A helical minibinder against RibT

The target is RibT, a protein from Bacilli; the sequence here may cover just one domain of it. The site combines a helical surface with neighbouring loops and a little strand, and the binder is a 66-residue helical miniprotein.

Target sequence: MLIRYKKAFEKIAMGLLSFMPNEKDLKKLQQTMKQYETEDNWQLFLWKEEDIVGLIGAFKTDSTLEVQHISVNPSHRHEGIGKSMVKHLREMHSELEVKPNSDTASFFEKCDEPELCSENREEQ

Starting binder: NNKTYREVMKLIFKIIERVSDEEVKRFIQKIKDRVEELGKQGKITEEQLEELLNNLEIYEKVLQQQ

The predicted pose of the binder on its target:
Amino acid sequence: MLIRYKKAFEKIAMGLLSFMPNEKDLKKLQQTMKQYETEDNWQLFLWKEEDIVGLIGAFKTDSTLEVQHISVNPSHRHEGIGKSMVKHLREMHSELEVKPNSDTASFFEKCDEPELCSENREEQ
Amino acid sequence: NNKTYREVMKLIFKIIERVSDEEVKRFIQKIKDRVEELGKQGKITEEQLEELLNNLEIYEKVLQQQ
Repeated sequence: MLIRYKKAFEKIAMGLLSFMPNEKDLKKLQQTMKQYETEDNWQLFLWKEEDIVGLIGAFKTDSTLEVQHISVNPSHRHEGIGKSMVKHLREMHSELEVKPNSDTASFFEKCDEPELCSENREEQ
Repeated sequence: NNKTYREVMKLIFKIIERVSDEEVKRFIQKIKDRVEELGKQGKITEEQLEELLNNLEIYEKVLQQQ
């Protein structure tokens, strides 16, 4: 389900990233992609079901994995895919603390509370 | 409800994932025209229309930079 980003997925990844408020500008988006492609401590993953429908990206330190980006295709938004991506990332890096940044904090708050993360249209 | 918007966004992502870049370049204006038509027909909201068009503009610009 969670697969490592490859250059072949660039367009889909940029499309998913562009749903985040700070990635609407093409120049910024290209910088973000270059960072994930060229810096080993910046890791990008895609959520693949039949199709690729989600994205989670993080900055890795010695002790933490700080989530910088998390996005789900609007067509699948109510399916708990964001929660699933965070869970799989934690399992993959059980030795690191997976935590949010300021851009992803509200999403994490909802995903750590199962009742709050199920189906939540108030999220916006 | 926004069923039409969700189906259209799903279709756009399937096209981008499965169709060659050359074919996407050829059809992307038709896709934009179809999305505009859905907006005029009231089948999607203005906000949904803007989001779909922004998404398509990103793909169009990325493809132009080959």

The binder's first helix runs past target I12, F19 and P74 and the charged K48 and D51. Its second helix reaches target K11, and its third lies against the target's helices. All structures and effects on binding here come from prediction, and none has been measured. Each mutant is compared with the baseline, the best design up to that point, and every change is made in the binder.

1. For the Y5V mutant, the predicted affinity declines sharply. Binder Y5, near the start of the first helix, rests against target P74, and with valine the model cannot place the binder reliably. Aromatic rings stack well against proline, and a short, branched side chain probably cannot cover the same surface. We keep Y5.

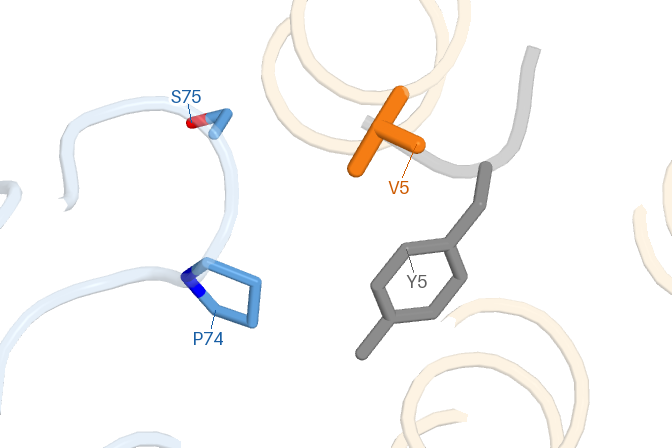
Y5V beside target P74 and S75, with the old side chain in gray, the new one in orange and target residues in blue. The close-ups each come from a single predicted structure, whose polar contacts are dashed; the text follows the consensus of the predictions, so the two can differ.

2. In the K14R mutant, predicted recognition of the target is better. The lysine, in the first helix, pairs with target D51, whereas arginine forms salt bridges with both E50 and D51. Its broad guanidinium group seems well suited to neighbouring carboxylates. On the third helix, binder E51 also gains a salt bridge to target K24, and binder N55 a hydrogen bond to target S18. K14R enters the baseline.

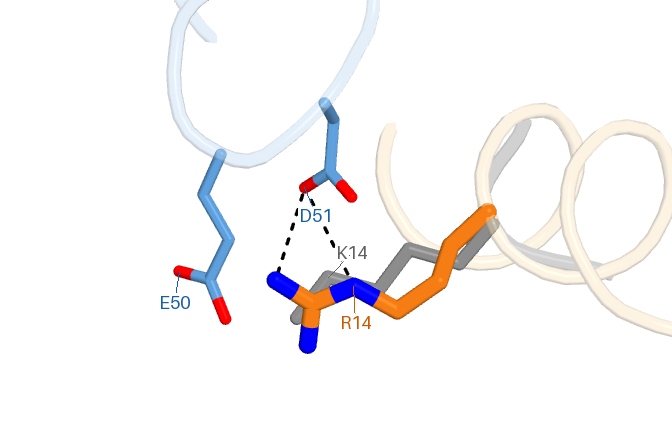
K14R with target E50 and D51.

3. Binding after E51I is tentatively predicted to improve. The binder's glutamate, in the third helix, lies against target F19 while pairing with target K24. Isoleucine keeps only the F19 contact, and the bond from binder N55 to target S18 goes too. I infer that a hydrocarbon side chain suits the phenyl ring well enough to outweigh those polar losses. E51I is carried forward alongside K14R.

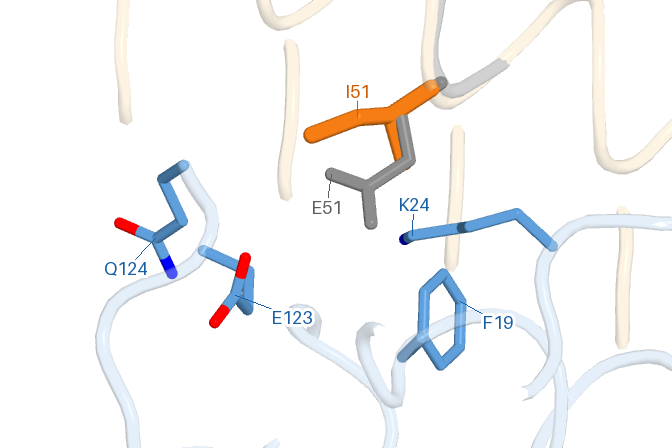
E51I with target F19, K24, E123 and Q124.

4. What Y5R does, in the model, is greatly reduce binding. The tyrosine's contact with target P74 gives way to a complex with no dependable arrangement. Arginine has plenty of reach, so length alone is apparently not enough; a flexible, charged chain seems a poor substitute for a ring against proline. Y5 stays.

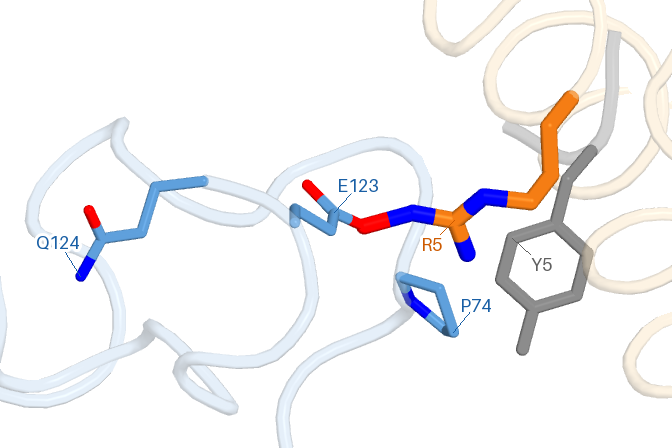
Y5R with target P74, E123 and Q124.

5. Carrying D21Q, the modelled complex appears far less stable than the baseline. Binder D21, at the start of the second helix, makes a salt bridge with target K11. Glutamine is longer and neutral, and the binder's position becomes uncertain. The lost charge is a likely cause, though the altered shape may also matter. We retain the aspartate.

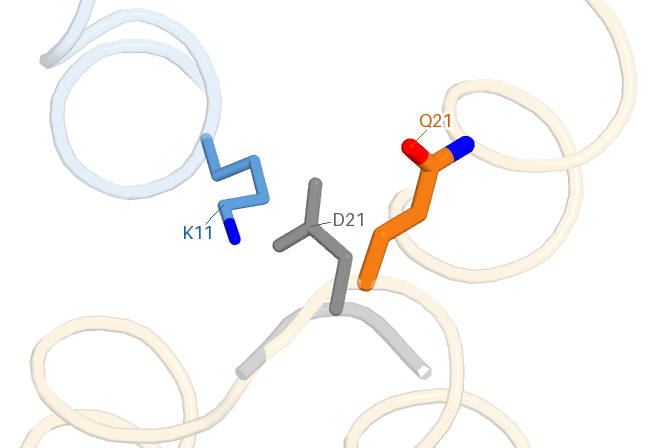
D21Q with target K11.

6. Introducing E17K is expected to lower binding substantially. Binder E17, in the first helix, touches target I12 and I52, pairs with K48 and hydrogen-bonds to the I52 backbone, although it sits close to the like-charged D51. Lysine keeps the I12 contact, pairs with D51 and bonds to the E50 backbone, but gives up K48 and I52. Binder R18 also loses its hold on target E50 and D51, and binder V62 leaves target K11. Relieving one repulsion seems to cost a whole network, so E17 remains.

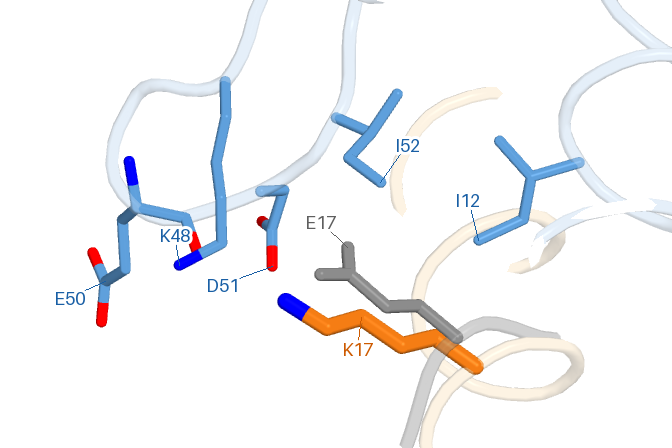
E17K among target I12, K48, E50, D51 and I52.

7. With Y5M, the computed affinity falls steeply. Where tyrosine lies against target P74, methionine finds no lasting contact with the target. Being hydrophobic is evidently insufficient here. Taken with valine and arginine, this suggests that the flat, rigid ring matters, although none of these mutants separates the ring from its hydroxyl. The baseline keeps its tyrosine.

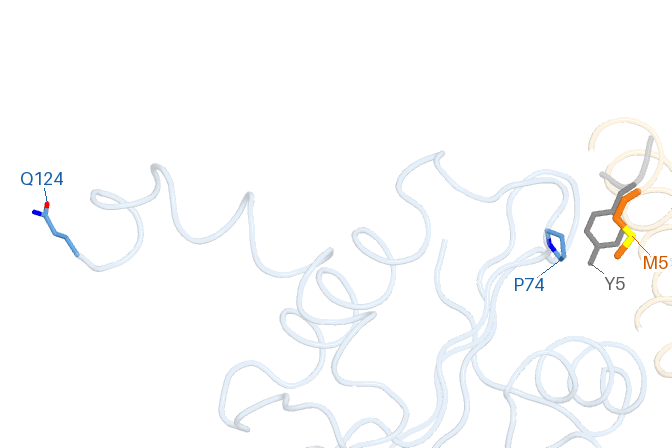
Y5M with target P74 and Q124.

8. In the R14Y mutant, modelled recognition of the target is much poorer. The salt bridges from binder R14 to target E50 and D51 disappear, and tyrosine makes no consistent contact in their place. Binder E17 also stops resting against target I52, and binder R18 loses its bond to the E50 backbone. This acidic loop appears to want a positive charge, which both lysine and arginine supply. R14 stays.

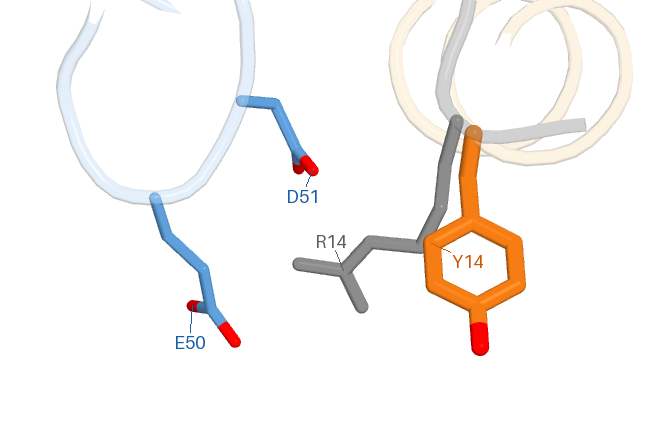
R14Y with target E50 and D51.

9. Binding after F13Y is predicted to be greatly reduced. Binder F13 sits in the middle of the first helix, surrounded by target I12, G15, L16, F19 and N73. Adding just a hydroxyl leaves the model unsure how the proteins meet. Presumably this snug, mostly nonpolar pocket lacks the room or a suitable partner for that group. We keep phenylalanine.

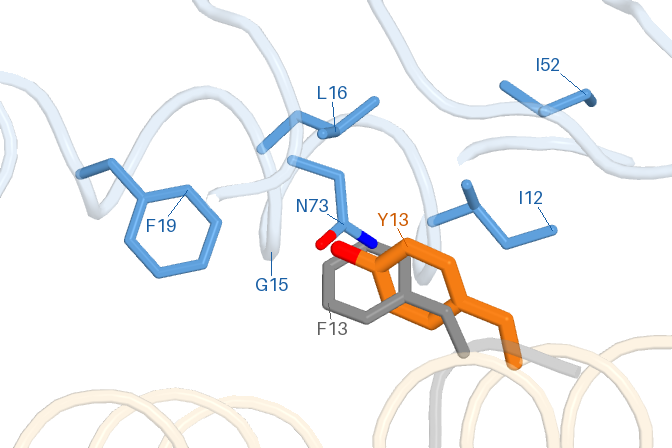
F13Y among target I12, G15, L16, F19, I52 and N73.

10. D21T cuts predicted binding heavily. The salt bridge to target K11 dwindles to a glancing contact with threonine. Binder R14 gains some packing against target D51, but binder E17 and R18 lose their bonds to the target backbone at I52 and E50, and binder I58 leaves target M14. These scattered losses suggest that the aspartate helps seat the whole binder, and it stays.

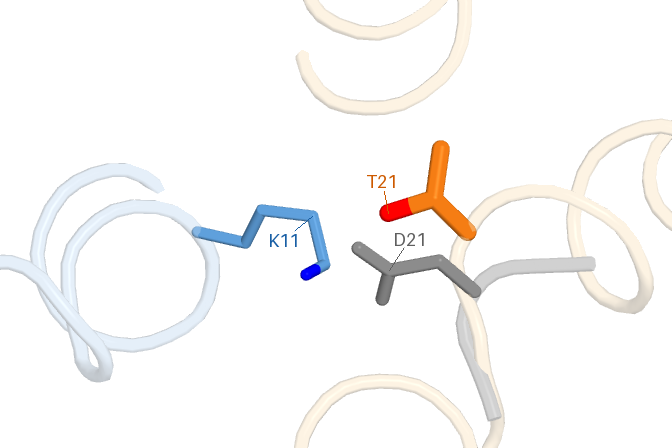
D21T with target K11.

11. With R18M, the predicted complex looks much less stable than the baseline. Binder R18, at the end of the first helix, pairs with target D51 and donates a hydrogen bond to the E50 backbone. Methionine can do neither and makes no persistent contact. Binder E17 also loses target K48 and I52, so these adjacent binder residues seem to support each other. R18 is retained.

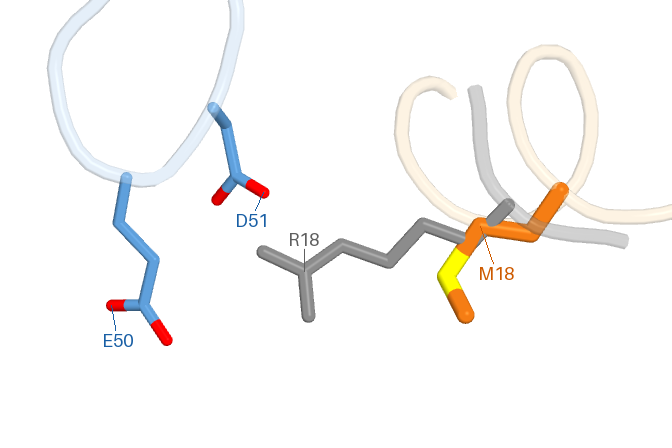
R18M with target E50 and D51.

12. Introducing D21R is expected to weaken binding severely. The change replaces the acidic partner of target K11 with a long, positive side chain, and no reliable binding arrangement emerges. Repulsion is plausible, but the neutral replacements also fare badly, so losing the salt bridge may be explanation enough. D21 stays.

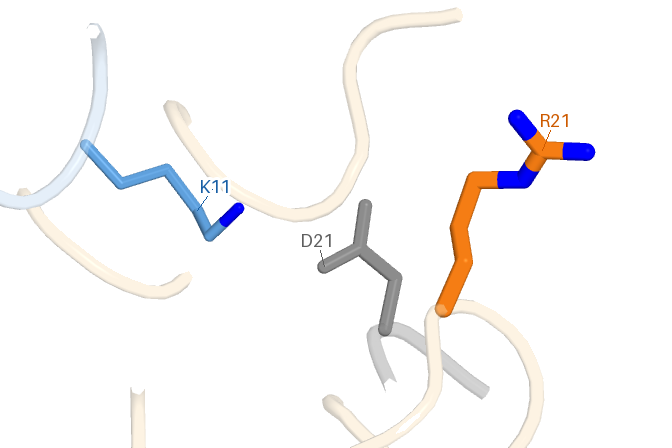
D21R near target K11, with the mutant laid onto the earlier design's pose.

13. For the I51V mutant, the predicted affinity holds about steady. Valine, like isoleucine, sits against target F19. Both are branched and nonpolar, and the extra carbon of isoleucine apparently adds little. With no clear gain, the baseline keeps I51.

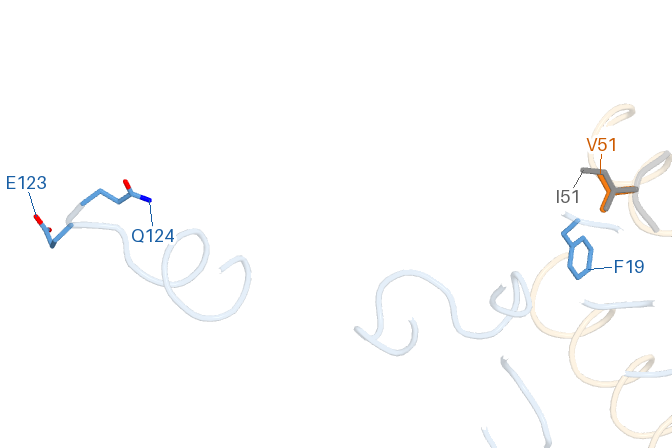
I51V with target F19, E123 and Q124.

14. In the N54Y mutant, computed recognition of the target improves. The asparagine, in the binder's third helix, only grazes target S18 and K24. Tyrosine settles against S18, K24 and L26 and hydrogen-bonds to the backbone of E23, D25 and L26. Its ring probably fills unused space while bringing the hydroxyl within reach of that loop. Binder E57 also meets target L26, though the hydrogen bonds from binder R6 to the target S75 backbone and binder Q65 to target Q30 are lost. N54Y joins the baseline.

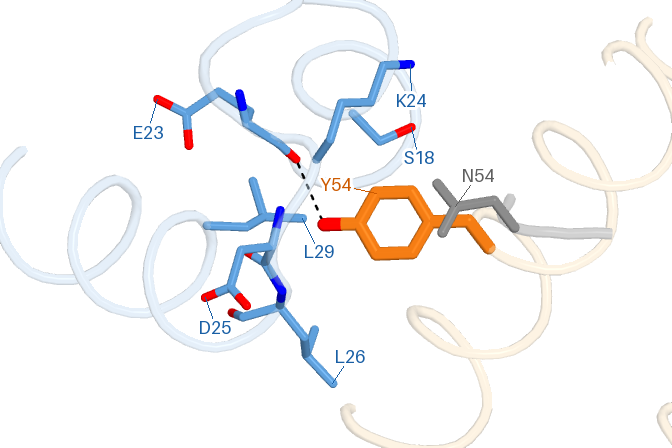
N54Y with target S18, E23, K24, D25, L26 and L29.

15. Binding after D21N is tentatively predicted to decrease. Asparagine nearly matches aspartate in shape and still hydrogen-bonds to target K11, but cannot form the salt bridge. This is the cleanest indication that the charge itself contributes. The penalty is milder than for the other replacements, though the baseline now differs. We keep D21.

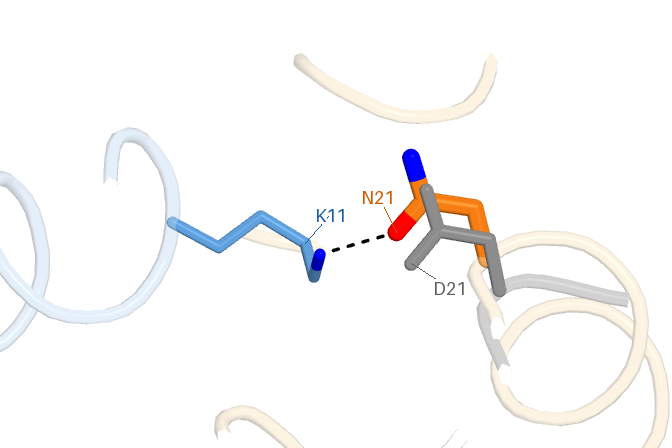
D21N with target K11.

16. R6K leaves modelled binding essentially as it is. The arginine, early in the first helix, rests against target S75, and lysine touches both S75 and P74. Neither forms a salt bridge here, so either long, basic side chain seems adequate for this packing. The baseline retains R6.

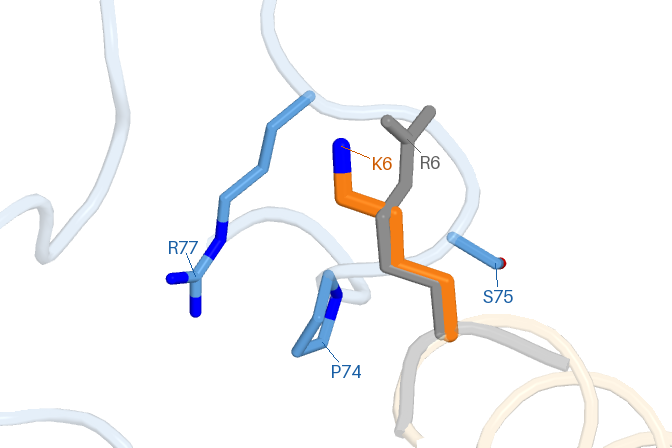
R6K with target P74, S75 and R77.

17. Carrying Q29P, the modelled complex appears about as stable as the baseline. This position is in the second helix, and neither residue has a sustained contact with the target. A salt bridge from binder R18 to target E50 drops out with no evident cost. Proline usually disrupts helices, and the contacts do not explain why it is tolerated. Q29 stays.

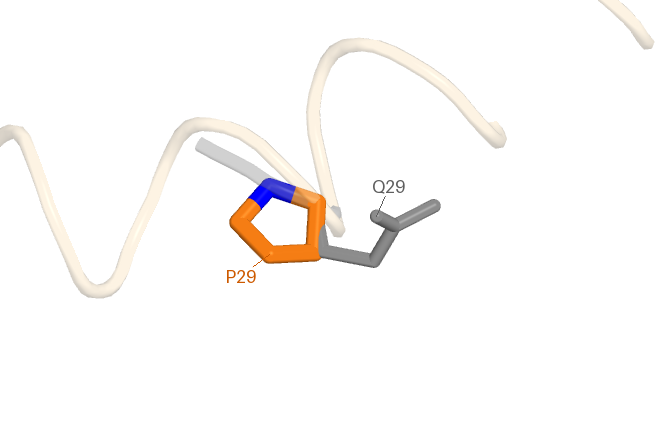
Q29P, with no target residue close enough to be drawn.

18. Introducing I16L is expected to lower binding. Binder I16, in the first helix, touches both target K11 and I12, while leucine keeps only K11. The two side chains are the same size, so branching close to the backbone probably gives isoleucine the better fit against I12. We keep I16.

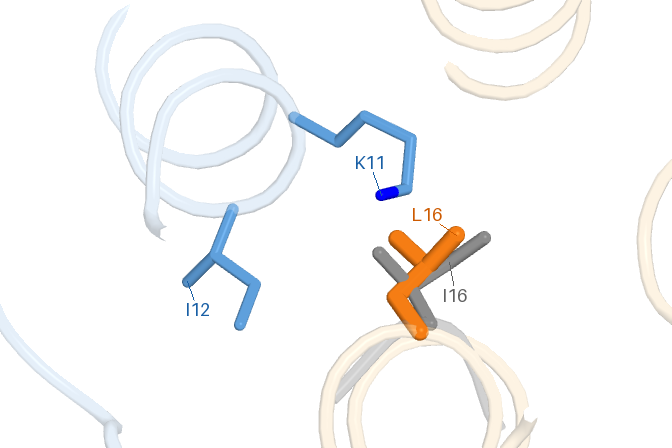
I16L with target K11 and I12.

19. With V62N, the predicted affinity drops sharply. Binder V62, late in the third helix, nestles against target E10, K11 and M14, and with asparagine the model finds no trustworthy placement. The valine probably uses the methionine and the hydrocarbon stems of the charged residues, a surface ill suited to a polar amide. V62 remains.

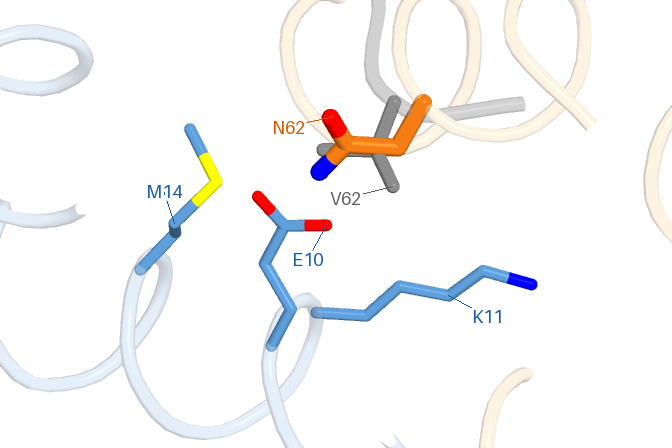
V62N with target E10, K11 and M14.

The best design carries K14R, E51I and N54Y. Its predicted binding is far better than that of the starting design, and its interface is modelled with confidence.

Final binder: NNKTYREVMKLIFRIIERVSDEEVKRFIQKIKDRVEELGKQGKITEEQLEILLYNLEIYEKVLQQQ

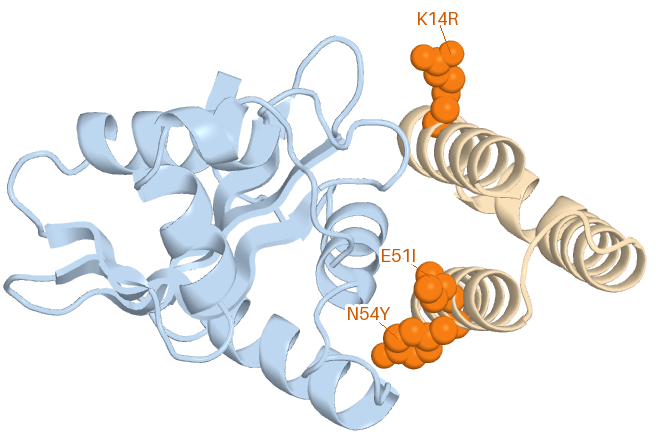
The whole final complex, with the target in pale blue, the binder in pale orange and the side chains that differ from the start as orange spheres.

Against this target, the predictions favor closely fitted packing flanked by matched charges. The binder's first helix wants phenylalanine at 13 for the pocket around target I12, L16 and F19, tyrosine at 5 against target P74, and isoleucine at 16 against target K11 and I12. Its third helix does best with isoleucine or valine at 51 beside target F19, tyrosine at 54 reaching the backbone of target E23, D25 and L26, and valine at 62 by target M14.

Among the charges, the predictions favor arginines at binder 14 and 18 facing target E50 and D51, glutamate at 17 for target K48 and the I52 backbone, and aspartate at 21 for target K11. Binder position 6 accepts either arginine or lysine. They argue against neutralizing or reversing those paired charges, giving up the ring at binder position 5, or adding polar groups at 13 and 62.